The starting design was a nanobody directed at the specificity subunit S of a type I restriction-modification system from an unclassified Candidatus Dependentiae organism.

Target sequence, possibly a single domain: MILDRYKRDILRALKYHFPDAKIYLFGSRATGKAKETSDIDLALDAGHELSFREMGRAQITLEHLNIPYKIDLVDCFSATPELKQYIERDRVLWSD

Starting nanobody: QVQLVESGGGSVQAGGSLRLSCAASGSTSSINVMAWFRQAPGKGREGVAVIGRQKLYADAVKGRFTISQDNAKNTLYLQMNSLKPEDTAMYYCAAASGSVTAVILSNEDAAAYWGQGTQVTVSS

Residues are numbered sequentially along each chain, not by an antibody scheme. All structures were computed, and every change in binding reflects how a prediction rated the interface, not a measurement.

The nanobody sat on the target mainly through CDR2. Its Arg53 formed salt bridges with target Asp41 and Asp72, packed against Phe26 and Leu83, and shared a backbone hydrogen bond with Thr80. Binder Gln54 hydrogen-bonded to the backbone of target Leu73 and Asp75, and binder Lys55 used its backbone to bond with target Ser78. Target Phe52, on a helix, was surrounded by binder Phe37, Val50, Leu56 and Tyr57, while framework Lys62 rested against target Ser51.

## Mutant 1: A102P

Predicted binding was weaker with A102P, in CDR3. Alanine had no steady target contact, whereas proline packed against target Met55. However, the pose shifted: binder Phe37 and Val50 left target Phe52, and binder Lys55 lost a hydrogen bond to target Ser78. These losses apparently outweighed the new packing.

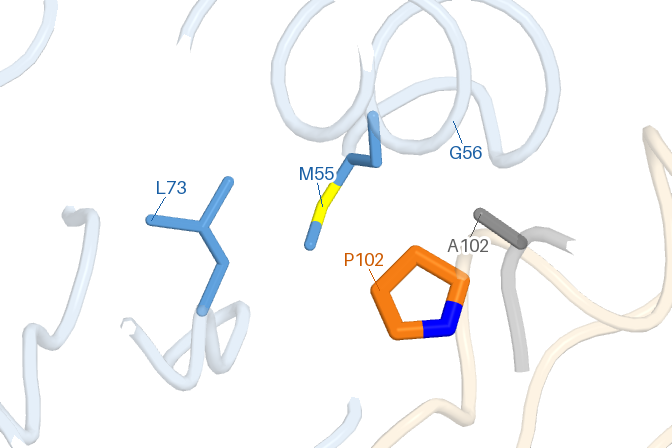
A102P near target Met55, Gly56 and Leu73, with the old binder laid onto the new pose (old side chain gray, new one orange, target residues blue). Dashes in these pictures mark polar contacts in a single prediction; only those that persist from model to model count as bonds in the text.

## Mutant 2: L56F

L56F left computed binding essentially unchanged. Leucine had packed against target Phe52 and Met55, and phenylalanine touched Phe52 and Ser78. The pose moved, giving up the same contacts as in mutant 1, perhaps offset by binder Ala102 and Val103 reaching target Met55 and Gly56. The starting design stayed in place.

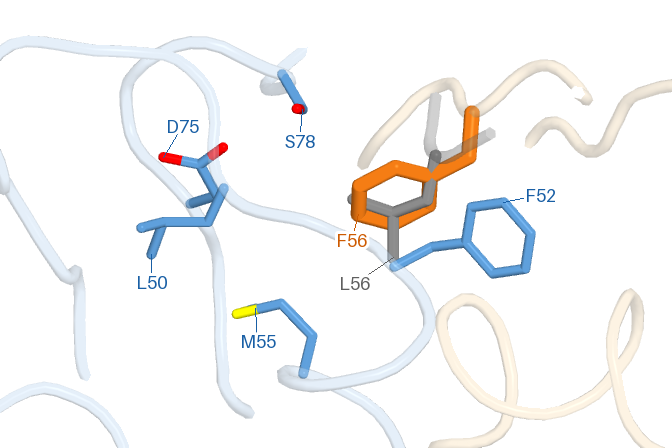
L56F with target Phe52, Met55, Asp75 and Ser78.

## Mutant 3: L56R

With L56R, computed binding went down sharply. The model could not place the nanobody with confidence, so no new contacts can be described. A long, charged side chain probably suited the nonpolar surface of target Phe52 and Met55 poorly.

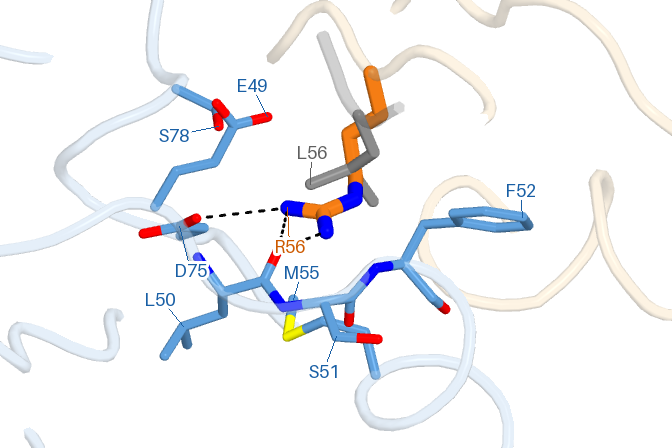
L56R with target Glu49, Phe52, Met55 and Asp75.

## Mutant 4: L56W

L56W also made predicted binding much weaker, and no reliable pose emerged. Tryptophan is hydrophobic, but may have been too bulky for the space leucine filled beside target Phe52 and Met55.

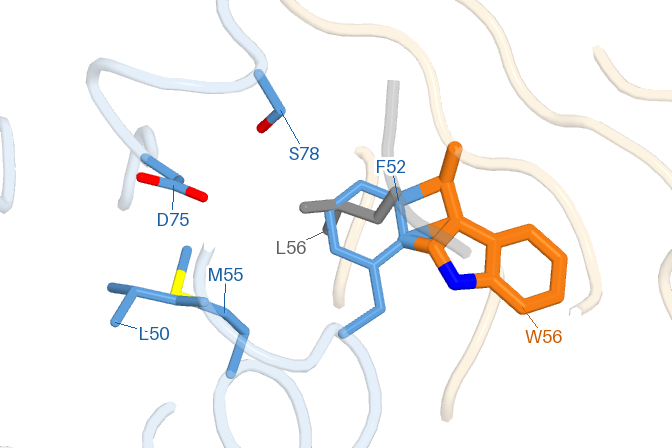
L56W among target Leu50, Phe52, Met55 and Ser78.

## Mutant 5: Y57D

Computed binding dropped steeply with Y57D. Tyrosine's backbone had hydrogen-bonded to that of target Phe52, but aspartate only grazed this residue, and binder Phe37 lost hold of it too. Binder Lys62 traded packing on target Ser51 for a salt bridge with Glu49, which evidently did not compensate.

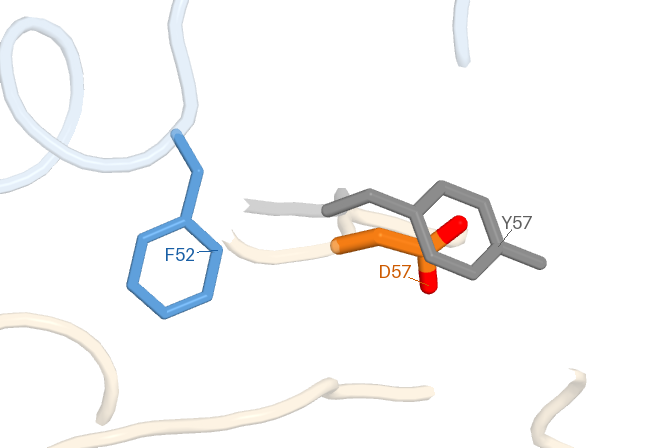
Y57D beside target Phe52.

## Mutant 6: V103I

V103I, in CDR3, made predicted binding stronger. Neither valine nor the slightly larger isoleucine touched the target consistently, so the contacts do not explain the gain. This became the best design so far, and Ile103 was carried forward.

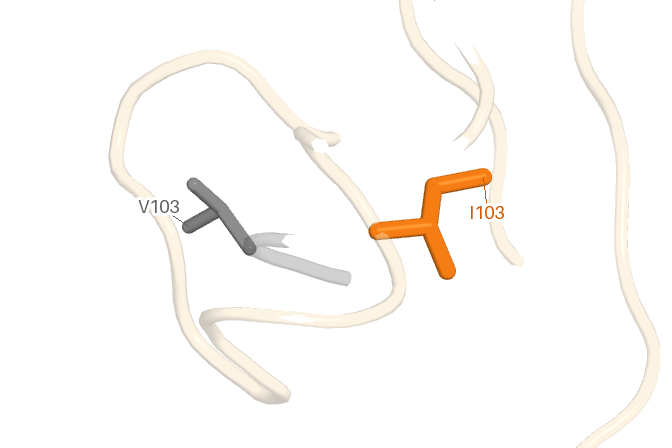
V103I, with the old binder laid onto the new pose and no target residue close enough to draw.

## Mutant 7: R53N

Computed binding went down when R53N was added. Asparagine kept the backbone bond to target Thr80 and the packing on Leu83, but lost Phe26 and the salt bridges to Asp41 and Asp72. Arginine's reach and positive charge likely suited these acidic strand residues better.

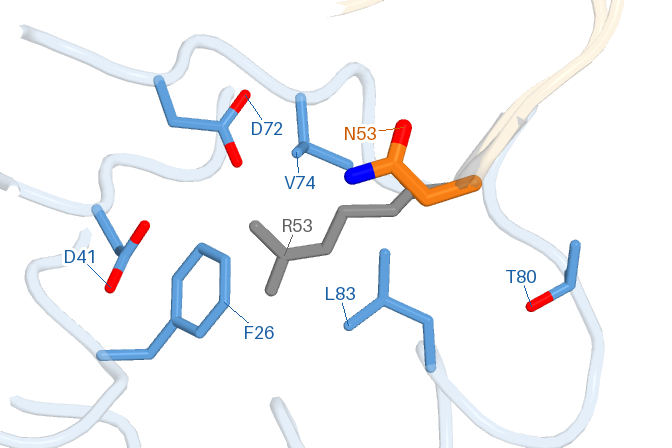
R53N with target Phe26, Asp41, Asp72, Thr80 and Leu83.

## Mutant 8: Y57V

Y57V gave weaker predicted binding than the best design so far. Valine scarcely reached target Phe52, and the backbone hydrogen bond disappeared. Binder Lys62 came off target Ser51, and CDR3 contacts rearranged. Hydrophobicity alone seemed insufficient at this position.

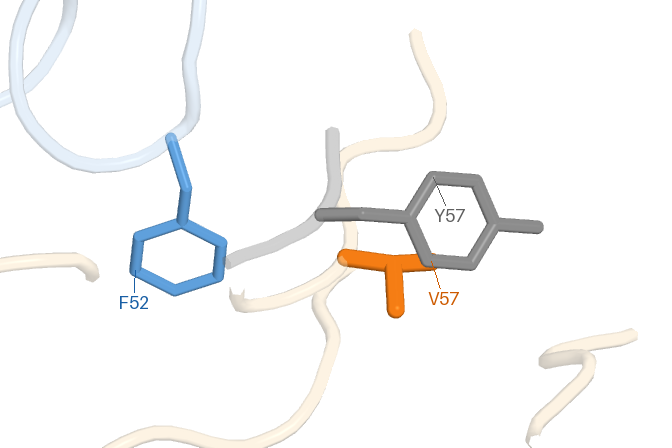
Y57V next to target Phe52.

## Mutant 9: Y57R

Y57R likewise lowered computed binding. Arginine made little contact with target Phe52, and binder Arg53 lost its packing on target Phe26. Acidic, nonpolar and basic replacements had all lost the backbone bond, suggesting that tyrosine's side chain helped position the main chain.

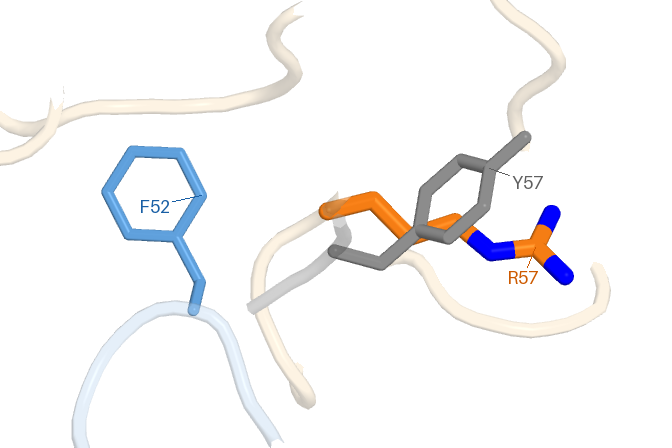
Y57R alongside target Phe52.

## Mutant 10: Q54R

Predicted binding was far weaker for Q54R, which yielded no trustworthy pose. Glutamine had bonded to the backbone of target Leu73 and Asp75 while packing on Val74 and Ser78. Its amide can both donate and accept hydrogen bonds, a pairing that the longer arginine side chain presumably could not reproduce.

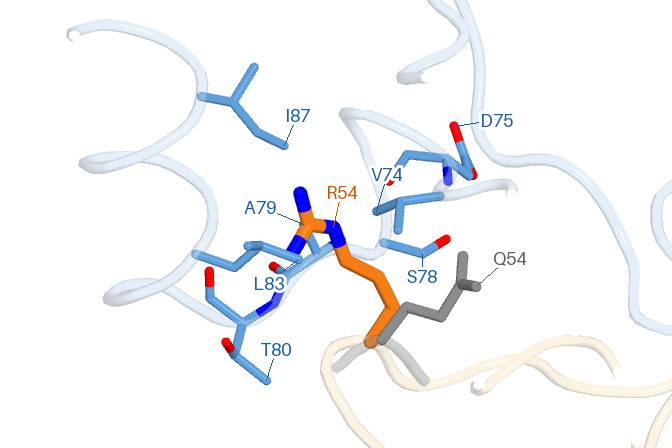
Q54R laid onto the earlier design's pose, near target Val74, Asp75, Ser78 and Thr80.

## Mutant 11: Q54S

Q54S sent computed binding down a long way, again leaving the pose uncertain. Serine is polar, but was probably too short to reach the target strand as glutamine had.

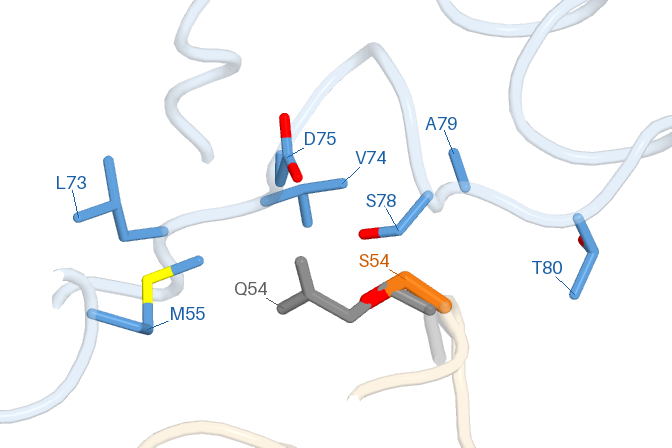
Q54S with target Leu73, Val74, Asp75 and Ser78.

## Mutant 12: V100S

Computed binding went up with V100S, in CDR3. Valine had lacked a steady contact, whereas serine packed against target Asp72 and hydrogen-bonded to it, plausibly because a small hydroxyl group suits an exposed carboxylate. The loop also adjusted: binder Ser99 left target Asp72, binder Thr101 lost its bond to target Gln59, and binder Leu105 replaced Ile104 against target Phe52. Ser100 joined Ile103 in the best design so far.

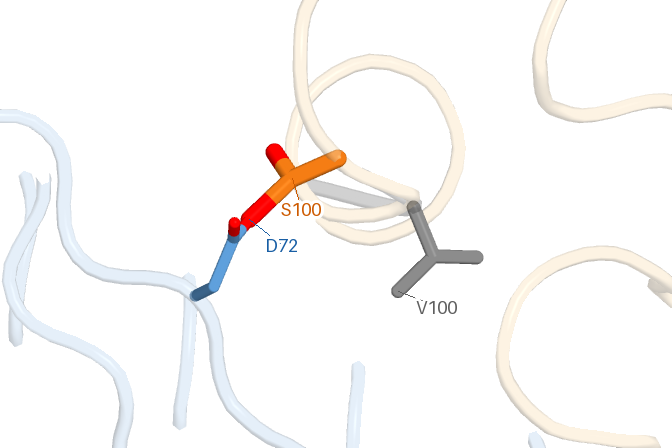
V100S at target Asp72, with the old binder laid onto the new pose.

## Mutant 13: L56F

L56F, now on top of V100S/V103I, made predicted binding much weaker. Phenylalanine kept leucine's contacts with target Phe52 and Met55 and added Ser78. Yet the pose shifted, pulling binder Phe37 and Val50 off target Phe52 and breaking a bond from binder Lys55 to target Ser78. Mutant 2 had tolerated those same losses, so the edit's cost appeared to depend on CDR3.

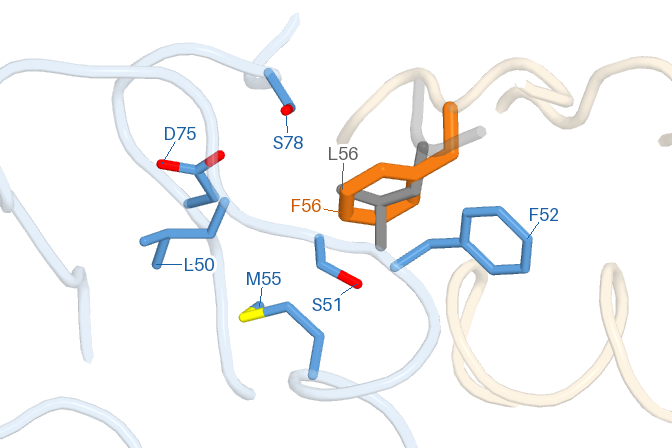
L56F amid target Ser51, Phe52, Met55 and Ser78.

## Mutant 14: Q54P

A large fall in computed binding followed Q54P, and the model settled on no convincing pose. Proline lacks glutamine's side-chain amide for bonding to target Leu73 and Asp75, and may also have distorted CDR2.

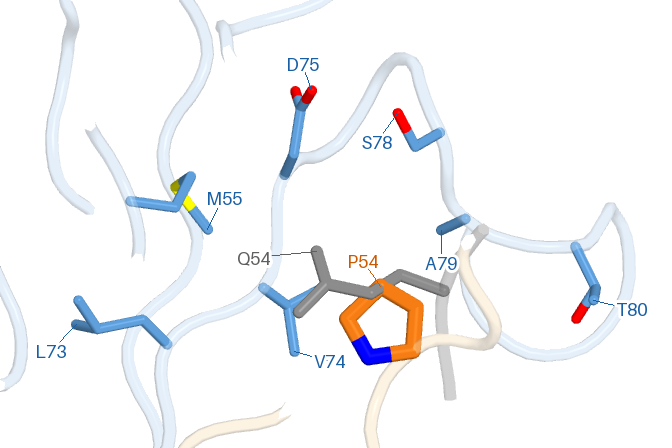
Q54P near target Leu73, Val74, Asp75 and Ser78.

## Mutant 15: L56K

For L56K, predicted binding was far weaker. Lysine formed salt bridges with target Glu49 and Asp75 and bonded to the backbone of Leu50, but no longer packed on Met55. Binder Phe37 and Val50 again left target Phe52, and binder Lys55 lost a bond to target Ser78. The added polar contacts seemed a poor exchange for leucine's fit.

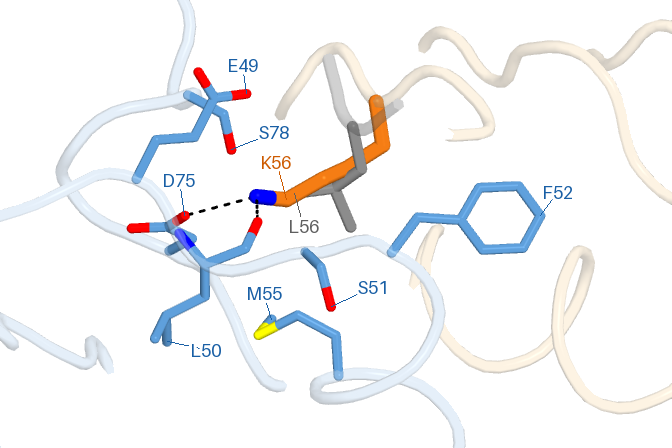
L56K with target Glu49, Leu50, Phe52, Met55 and Asp75.

## Mutant 16: Y57D

Repeated on V100S/V103I, Y57D again brought computed binding down sharply. The backbone bond to target Phe52 vanished, as did the packing of binder Phe37 there and a bond from binder Lys55 to target Ser78. Binder Lys62 once more paired with target Glu49, apparently without making up the loss.

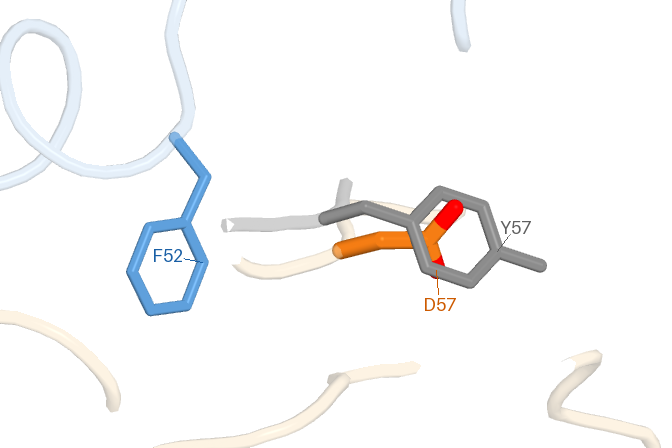
Y57D shown with target Phe52.

## The final design and what the target wants

The best design overall was V100S/V103I, with stronger predicted binding than the start and a moderately confident interface.

Final nanobody: QVQLVESGGGSVQAGGSLRLSCAASGSTSSINVMAWFRQAPGKGREGVAVIGRQKLYADAVKGRFTISQDNAKNTLYLQMNSLKPEDTAMYYCAAASGSSTAIILSNEDAAAYWGQGTQVTVSS

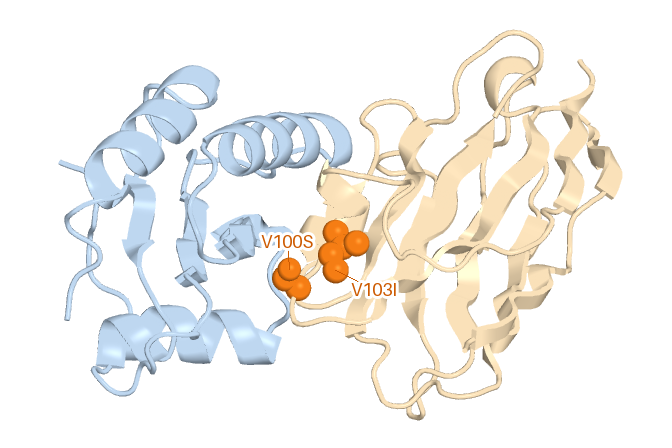
The whole final complex, with the target pale blue, the binder pale orange and the side chains that differ from the start as orange spheres.

The final design retained the original CDR2 and framework contacts. In CDR3, binder Ser99 and Ser100 bonded to target Asp39 and Asp72, respectively. Binder Ala102, Leu105 and Ser106 lay along the target helix running from Phe52 to Glu63.

The predictions favored keeping the binder's CDR2 intact: a long, positive Arg53 for target Asp41 and Asp72, the amide of Gln54 for the strand backbone at target Leu73 and Asp75, a medium-sized aliphatic Leu56 for target Phe52 and Met55, and an aromatic Tyr57 to preserve the backbone bond to target Phe52. The predicted gains came in CDR3, from a small hydrogen-bond donor at binder position 100 and, for unclear reasons, isoleucine at 103.

They disfavored charge or extra bulk at binder position 56, proline at 102, and every replacement tried at 53, 54 and 57. New salt bridges did not rescue mutants that loosened the packing around target Phe52.